The site on this target, an iron-sulfur cluster biosynthesis protein from Actinospicaceae, poses a mixed chemical problem. Leucines, isoleucines and a phenylalanine form a greasy surface, but acidic side chains, glutamines and exposed backbone surround it. An antibody has to cover the nonpolar part while compensating the polar groups for any water it displaces.

Target sequence: MLALTDTAVGVIHDLTTQPGLPDGTGLRIAPQAGDNGVGPAFALSLSQAPQAADEVIETADTRVYLEPGVAQQLDDKVLDAHIDEQGEIAFLISQQQPPHTPWQGE

Starting antibody Fv: VH: QVQLVQSGAEVKKPGASVKVSCKASGYTSTNYFIHWVRQAPGQGLEWVGWISFYNGKTFYAQKFRGRVTMTRDTSISTAYMELSRLRSDDTAVYYCARLYRFKNIKLNPLFPWGRGTLVTVSS VL: QAVLTQPPSVSGAPGQRVTISCTGSSSNIGAGNGVHWYQQLPGTAPKLLIYENNLRASGVPDRFSGSKSGTSASLAITGLQAEDEADYYCQSWDDSLNRAVFGGGTQLTVL

Backbone model:
């Protein structure tokens, strides 16, 4: 299952719970279509509900919807968000750490 | 409920300055941008500029450079737009709107909007 | 001059279908940036109608729909009603200009 950092949860929550958005709005991750045939890129969009067979991740009133193929590709990954010096937000996908001594995982 | 609350209407004479405020209410984050957009009577939407609420960096439309200053006060969650040397064609409703800026995805909704601040410039 | 191109006006009779186009370029809509639509009734602020190309804001009836293809987007209104008479604006992001960009607006008249 894709893991979310606290920063990513916070950003997604802010995006998906704004006034005027329907209840059930979440961030959907799907394959990016129509690129130049470069390796897989993920498209992130707002979605009002999961599509059929989407994997649903729900935490702290935050919803992420994963296209089924994407859900399999991201099963061992972490979605993080980084805020740079310009205040721009970058979503990052990285490998989950293998289980090992927790005191090294800061 | 998050919302943008703007200051009240202003009547100014040509040559004066006006400062419009936009208070973010109910927000938990400062990592967004405030866009200022105006609409003259019977006209379309015209972008004035944006300010990063995170670090105060600004970007202005060429038309307004030298006359507009955007600032923010993080302690009261408020953004400001000041327009100087007002002319009659600056008469418009001035809106603020929020946007999160992303580097590596195409998710850029301009939402929510303030209700607008009417600025009237007349002699 | 608006960065996105919309027709200045469209009209339709009650019950008919109308569409409003929004044409951009490779630096905005064609770069994959989302398209958002706003309804503006006379004397009011723009109200979010459609976001992220095809998603309806809360309370927006399903007779409003949006789509995007290539460098263009379209708003469709079916079952046209008198209260749909308003100005409609499209909005996207432009990677080259580093800012939000708008259409010039379309005045919808219900005849």
């Amino acid at each position: 299952m894709l893991a979310l950092t606290d920063t990513a949860v916070g950003v997604i929550h802010d995006l998906t719970t704004q006034p005027g958005l329907p209840d059930g709005t979440g961030l959907r991750i799907a394959p990016q279509a129509g690129d130049n045939g470069v390796g897989p890129a993920f498209a992130l969009s707002l979605s009002q509900a999961p599509q059929a067979a989407d994997e649903v991740i729900e935490t702290a009133d935050t919803r992420v919807y994963l296209e089924p193929g994407v859900a399999q590709q991201l099963d061992d990954k972490v979605l993080d968000a980084h805020i740079d010096e310009q205040g721009e937000i970058a979503f990052l996908i990285s490998q989950q750490q293998p289980p090992h001594t927790p005191w090294q995982g800061e | 409920q998050v919302q943008l609350v703007q200051s009240g209407a202003e009547v100014k004479k040509p040559g004066a300055s006006v400062k419009v405020s936009c208070k973010a209410s109910g927000y938990t984050s400062t990592n967004y941008f405030i866009h200022w957009v105006r609409q003259a009577p019977g006209q379309g939407l015209e972008w004035v500029g944006w300010i990063s609420f995170y670090n105060g960096k600004t970007f202005y439309a060429q038309k307004f450079r030298g006359r507009v200053t955007m600032t923010r006060d993080t302690s009261i969650s408020t953004a400001y737009m000041e327009l100087s040397r007002l002319r009659s064609d600056d008469t418009a409703v001035y809106y603020c709107a929020r946007l999160y800026r992303f580097k590596n995805i195409k998710l850029n909704p301009l939402f929510p909007w303030g209700r607008g601040t009417l600025v009237t410039v007349s002699s | 001059q608006a960065v996105l191109t919309q027709p200045p006006s469209v009209s339709g009779a009650p019950g008919q279908r109308v569409t409003i186009s929004c044409t951009g370029s490779s630096s905005n809509i064609g770069a994959g940036n989302g398209v958002h639509w706003y309804q503006q009734l006379p004397g009011t602020a723009p109200k979010l109608l459609i976001y992220e190309n095809n998603l309806r804001a809360s309370g927006v009836p399903d007779r409003f729909s949006g789509s995007k293809s290539g460098t263009s987007a379209s708003l469709a209104i079916t079952g046209l009603q008198a209260e749909d008479e308003a100005d409609y604006y499209c909005q996207s992001w432009d990677d080259s200009l580093n800012r939000a960009v708008f259409g010039g607006g379309t005045q919808l008249t219900v005849l």

The structures and binding outcomes described here all come from computation, and none has been measured. Residues are numbered sequentially along each chain, without an antibody numbering scheme.

In the starting model, the third heavy-chain loop, CDR-H3, pairs its backbone with the target strand at I89 and reaches across target L15, L44, L46 and F91. CDR-H1 and CDR-H2 meet the turn around target G87, while the light chain lies against target G20 to P22, L46 and Q48. Each variant is built on the running best, which is initially this design.

## Variant 1: heavy-chain F111N

Heavy-chain F111, in CDR-H3, rests against target Q18, P19 and L21. F111N exchanges its ring for a small amide. Computed against the running best, the substitution is positive for binding.

The asparagine hydrogen-bonds to the backbone of target P19, which suggests that this loop suits a compact polar partner. Other contacts shift as well, with heavy-chain L107 reaching target L15, so the bond may not be the whole explanation. F111N is carried forward.

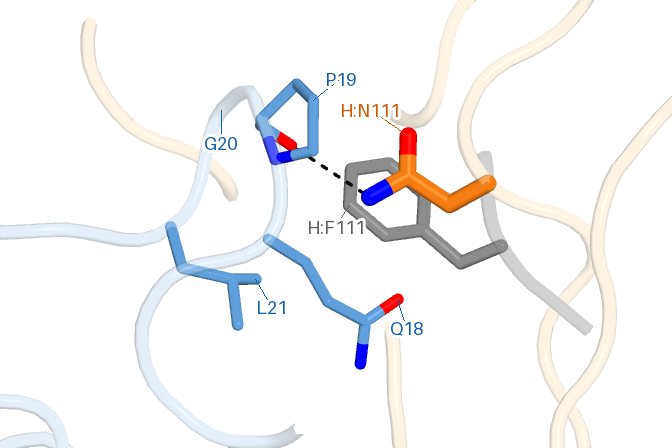
Heavy-chain F111N beside target Q18, P19, G20 and L21, with the old side chain gray, the new one orange and target residues blue. Throughout, dashed lines are the polar contacts of just the one model drawn; the discussion ignores those that don't recur across predictions.

## Variant 2: heavy-chain I105L and N111A

Heavy-chain I105 touches target L44 and F91, and heavy-chain N111 bonds to the target P19 backbone. The binder bearing I105L and N111A is predicted to stick far worse than the running best.

No reliable bound structure emerges. Alanine cannot make the side-chain hydrogen bond, and leucine branches differently from isoleucine, but their shares of the loss cannot be separated. Neither is kept.

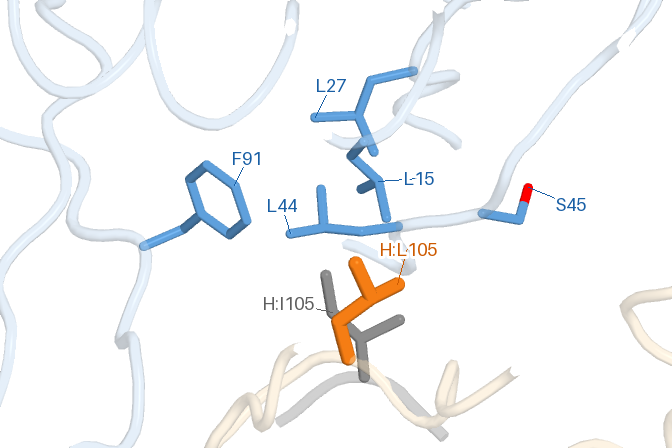
Heavy-chain I105L with target L15, L27, L44, S45 and F91.

## Variant 3: heavy-chain T28S

In the running best, heavy-chain T28 of CDR-H1 hydrogen-bonds to target D14. T28S keeps the hydroxyl and removes a methyl group. With it, the modelled association seems to hold.

The serine has no consistent contact with the target, so the original bond probably contributes little, as is common where water can take a partner's place. Threonine stays.

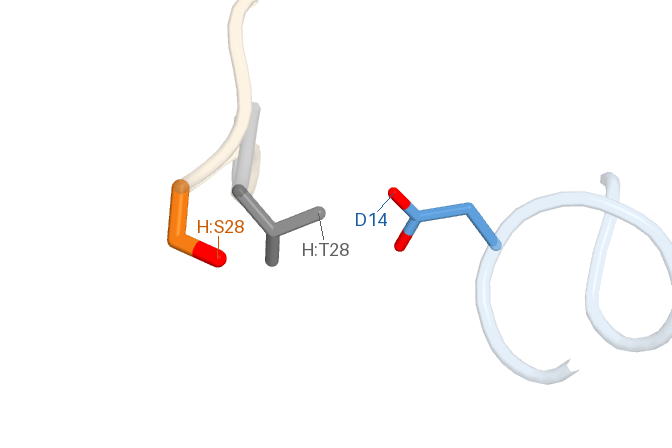
Heavy-chain T28S near target D14.

## Variant 4: heavy-chain I105M

I105M puts an unbranched, flexible side chain where heavy-chain I105 meets target L44 and F91. Versus the running best, this variant is predicted to be the stronger binder.

Methionine lies against target L27, L44 and S45. Its extra reach plausibly lets it settle farther into the hydrophobic patch than isoleucine can, a reminder that nonpolar residues of similar volume can fit quite differently. I105M joins the running best.

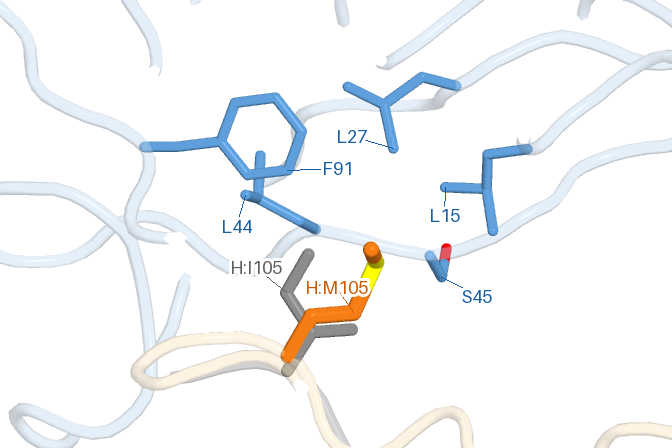
Heavy-chain I105M among target L15, L27, L44, S45 and F91.

## Variant 5: heavy-chain F33Y and Y100E

F33Y adds a hydroxyl to the heavy-chain ring over target G87, while Y100E replaces the CDR-H3 ring against target I89 with a carboxylate. With both, computed binding comes out far weaker than for the running best.

The model cannot place this antibody with confidence. One possibility is that a negative charge is costly beside nonpolar target I89 and near acidic target D14, though this pair alone isolates neither substitution. Both are dropped.

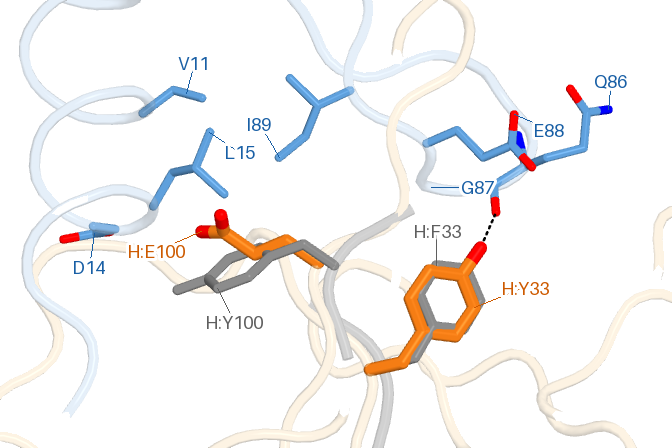
Heavy-chain Y100E and F33Y with target D14, L15, G87, E88 and I89.

## Variant 6: heavy-chain R101G

Heavy-chain R101 lies along target E88, forms a salt bridge with it, and pairs backbone to backbone with target I89. R101G removes the side chain entirely. The computed outcome, relative to the running best, is strongly negative for binding.

There is no dependable complex to inspect. Glycine gives up charge and packing together, and its flexibility may also loosen the backbone that pairs with the target strand. This variant cannot distinguish those effects. Arginine remains.

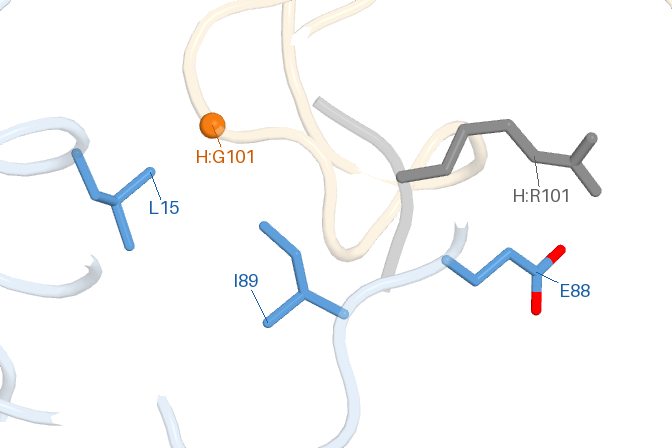
Heavy-chain R101G, laid onto the earlier design's pose, with target L15, E88 and I89.

## Variant 7: heavy-chain F53P and P109L

Neither heavy-chain F53, in CDR-H2, nor heavy-chain P109, in CDR-H3, is in regular contact with the target. The binder bearing F53P and P109L is expected to stick better than the running best.

The new proline makes no lasting contact either, and the leucine only grazes target Q18, so contacts do not explain the gain. Because proline restricts the backbone, adding or removing one might change a loop's preferred shape. Both substitutions are carried forward, with the credit unassigned.

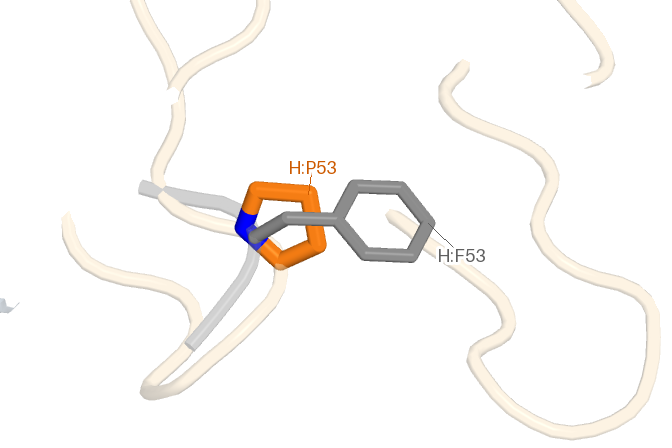
Heavy-chain F53P, with no target residue close enough to be drawn.

## Variant 8: heavy-chain N111A

Heavy-chain N111 now hydrogen-bonds to both target Q18 and the target P19 backbone. With N111A alone, the predicted association seems to deteriorate.

Alanine merely brushes target Q18. Heavy-chain R98 picks up a hydrogen bond to that glutamine, but apparently does not compensate. The likely lesson is that asparagine's value lies in its polar bonds as well as its modest size. It is retained.

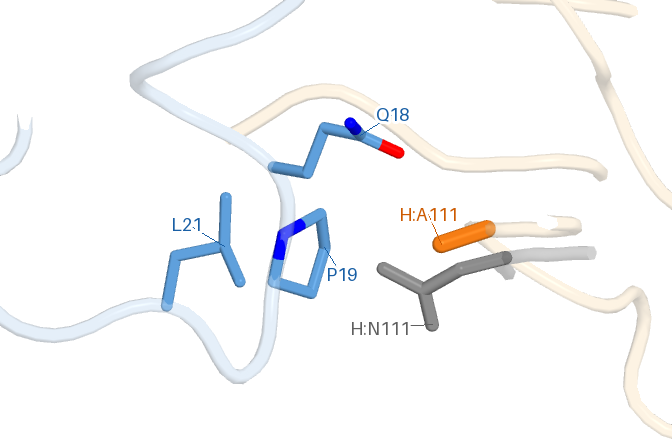
Heavy-chain N111A beside target Q18, P19 and L21.

## Variant 9: heavy-chain T28S and L109W

At this stage heavy-chain T28 has no stable target contact, and heavy-chain L109 just reaches target Q18. Versus the running best, the variant with T28S and L109W is modelled as the weaker binder.

Serine remains unengaged, while tryptophan hydrogen-bonds to target Q18 and presses against it and target L46. Among other shifts, light-chain Y51 loses target L46 and heavy-chain N104 loses its packing against target F91. Since T28S alone is neutral in variant 3, the bulky indole is the likelier cause, perhaps by displacing existing contacts. Neither substitution is adopted.

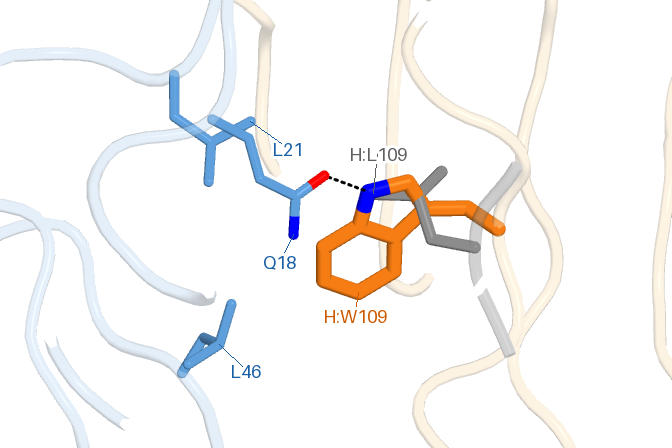
Heavy-chain L109W with target Q18, L21 and L46.

## Variant 10: heavy-chain P112Y

Heavy-chain P112, at the end of CDR-H3, sits against target P19. With P112Y, predicted binding comes out weaker than for the running best.

Tyrosine touches both target Q18 and P19, so the contacts offer no obvious reason. Proline's rigidity may support the loop in a way that extra surface cannot replace. Proline stays.

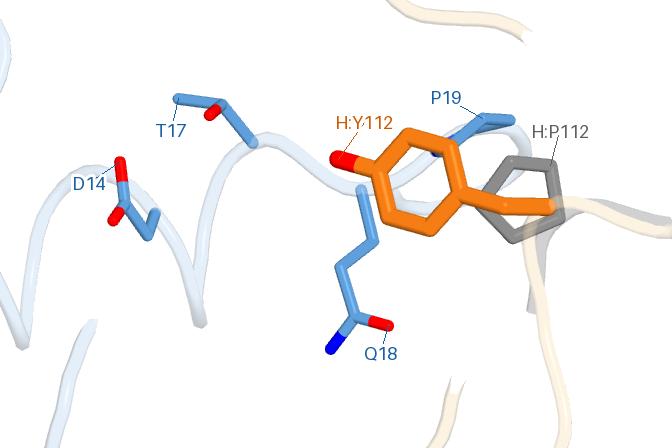
Heavy-chain P112Y near target D14, T17, Q18 and P19.

## Variant 11: heavy-chain N111Y

N111Y places a phenol ring where heavy-chain N111 bonds to target Q18 and the target P19 backbone. Computed against the running best, the change is negative for binding.

Tyrosine keeps a bond to the target P19 backbone and covers target P19 and G20, but loses the bond to target Q18. With phenylalanine, alanine and tyrosine all trailing asparagine, this position appears to favor a side chain that is both compact and polar. The running best is unchanged.

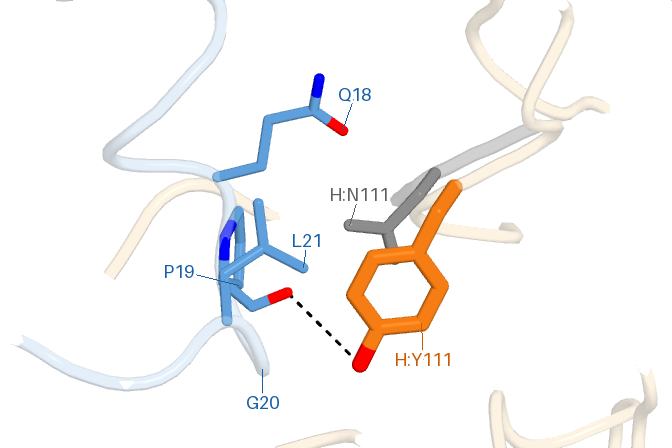
Heavy-chain N111Y beside target Q18, P19, G20 and L21.

## Variant 12: heavy-chain N104S and light-chain L55E

Heavy-chain N104 leans on target F91 and hydrogen-bonds to its backbone, while light-chain L55, in CDR-L2, touches target Q48. The binder bearing N104S and L55E is predicted to stick about as well as the running best.

Serine only skims target L44 and F91, whereas glutamate keeps the contact with target Q48 and adds a hydrogen bond. A loss and a gain may cancel, or both may be minor. Neither substitution is carried forward.

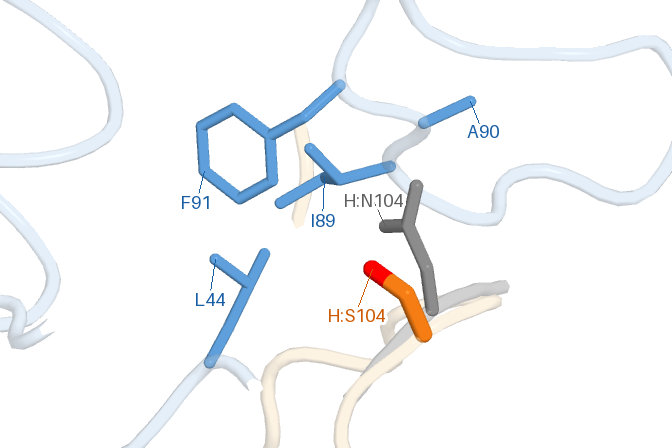
Heavy-chain N104S with target L44, I89, A90 and F91.

## Variant 13: heavy-chain R101M

R101M substitutes a long, neutral side chain for heavy-chain R101, the salt-bridge partner of target E88. With it, the computed association seems to hold.

The salt bridge disappears, but the backbone bond to target I89 survives. Heavy-chain F33 and S52 also gain contact with target Q86, and heavy-chain Y100 with target L15. The charge therefore looks dispensable, and glycine's large penalty more likely reflects backbone flexibility or the absence of any side chain. The running best keeps arginine.

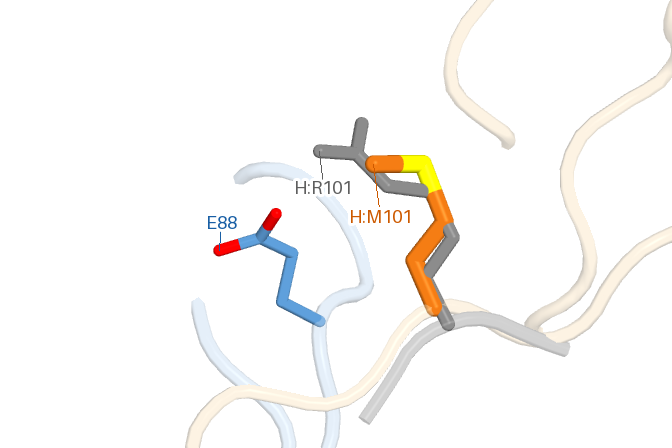
Heavy-chain R101M next to target E88.

## Variant 14: heavy-chain Y100R and M105I

Heavy-chain Y100 contacts target I89, and heavy-chain M105 contacts target L27, L44 and S45. Y100R introduces a positive charge, while M105I restores the starting residue. Versus the running best, this variant is expected to be the weaker binder.

Arginine forms a salt bridge with target D14, and isoleucine returns to target L44 and F91. Undoing the gain of variant 4 could account for the decline, so arginine's own effect is uncertain. Both substitutions are set aside.

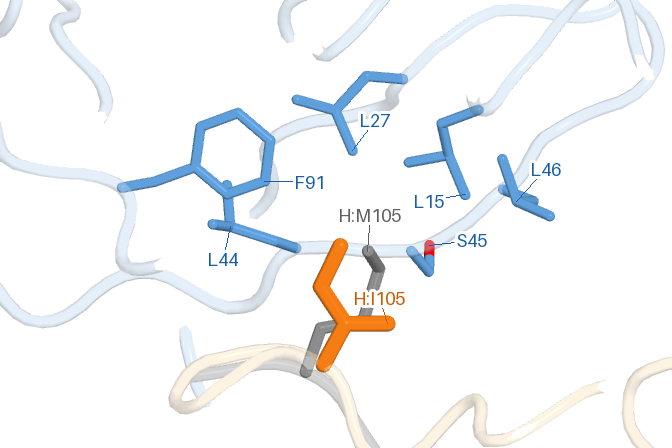
Heavy-chain M105I among target L15, L27, L44, S45, L46 and F91.

## Variant 15: heavy-chain F33Y and R101M

Heavy-chain F33 covers target G87, and heavy-chain R101 engages target E88 and I89. With F33Y and R101M, modelled binding comes out about equal to the running best.

Tyrosine stays over target G87 and bonds to the target Q86 backbone. Methionine lies along target E88 and preserves the backbone pairing with target I89. As R101M alone is also neutral, the hydroxyl seems to add little here, and its being tolerated points toward Y100E as the problem in variant 5. The pair is not kept.

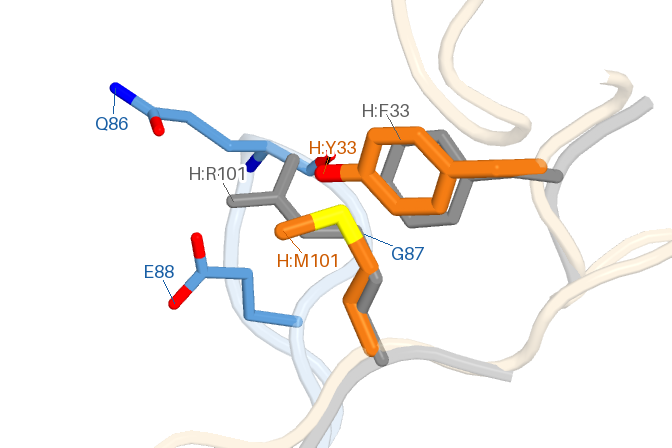
Heavy-chain R101M and F33Y with target Q86, G87 and E88.

## Variant 16: heavy-chain F33Y and R101K

F33Y again alters the heavy-chain ring over target G87, while R101K changes the cation paired with target E88. Computed against the running best, the combination is positive for binding.

Tyrosine bonds to the target Q86 backbone and touches target G87 and E88. Lysine rests against target E88 without a salt bridge and keeps the backbone bond to target I89. Heavy-chain T28, S29 and T30 now engage target D14, the last two through backbone hydrogen bonds, while heavy-chain N31 leaves target I83.

Only lysine distinguishes this from variant 15, so it appears to suit this setting better than methionine, perhaps by letting CDR-H1 settle differently. Whether it needs the tyrosine is untested. Both are carried forward.

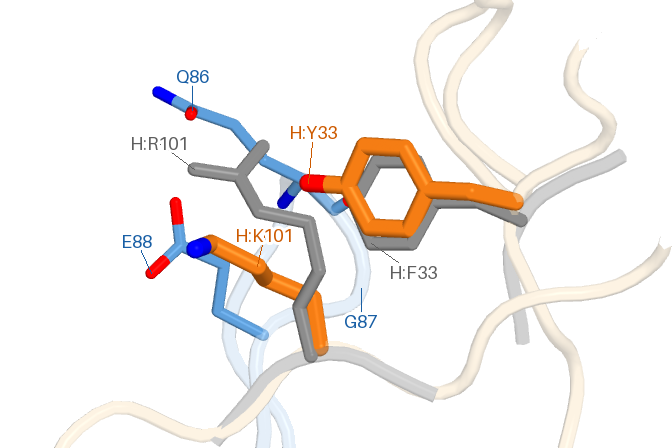
Heavy-chain R101K and F33Y with target Q86, G87 and E88.

## What the predictions favor

Variant 16 is the overall best and is predicted to bind far better than the starting design. It carries heavy-chain F33Y, F53P, R101K, I105M, P109L and F111N, with the light chain unchanged.

Final sequence: VH: QVQLVQSGAEVKKPGASVKVSCKASGYTSTNYYIHWVRQAPGQGLEWVGWISPYNGKTFYAQKFRGRVTMTRDTSISTAYMELSRLRSDDTAVYYCARLYKFKNMKLNLLNPWGRGTLVTVSS VL: QAVLTQPPSVSGAPGQRVTISCTGSSSNIGAGNGVHWYQQLPGTAPKLLIYENNLRASGVPDRFSGSKSGTSASLAITGLQAEDEADYYCQSWDDSLNRAVFGGGTQLTVL

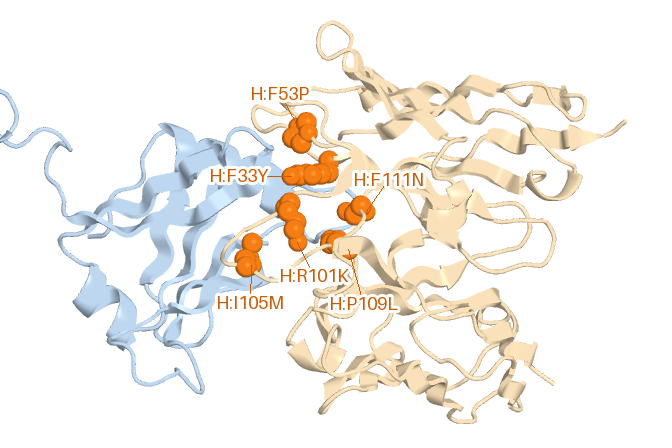
The whole final complex, with the target pale blue, the binder pale orange and side chains that differ from the start as orange spheres.

CDR-H3 carries the modelled interface. Heavy-chain K101 and K103 pair with the backbone of target I89, heavy-chain K103 forms a salt bridge with target D84, and heavy-chain F102 covers target L15, I89 and F91. Light-chain Y51, R56 and S58 hold the flank around target G20 and Q48. Of these binder positions, only 101 is tested by substitution.

The predictions favor a long, flexible hydrophobe at heavy-chain 105, reaching toward target L27, and a compact amide at heavy-chain 111 for target Q18 and P19. Heavy-chain 101 accepts a long side chain with or without charge, and does best as lysine alongside heavy-chain Y33. Heavy-chain P53 and L109 are favored as a pair, for reasons that remain unclear.

The same predictions argue against glycine at heavy-chain 101, alanine or the tested aromatic rings at 111, and tyrosine in place of proline at 112. Less directly, they disfavor tryptophan at heavy-chain 109 and an acid in place of heavy-chain Y100. Added contacts alone are a poor guide here: the favored designs keep the backbone pairing, fit the hydrophobic patch and meet its polar border with suitably sized hydrogen-bonding groups.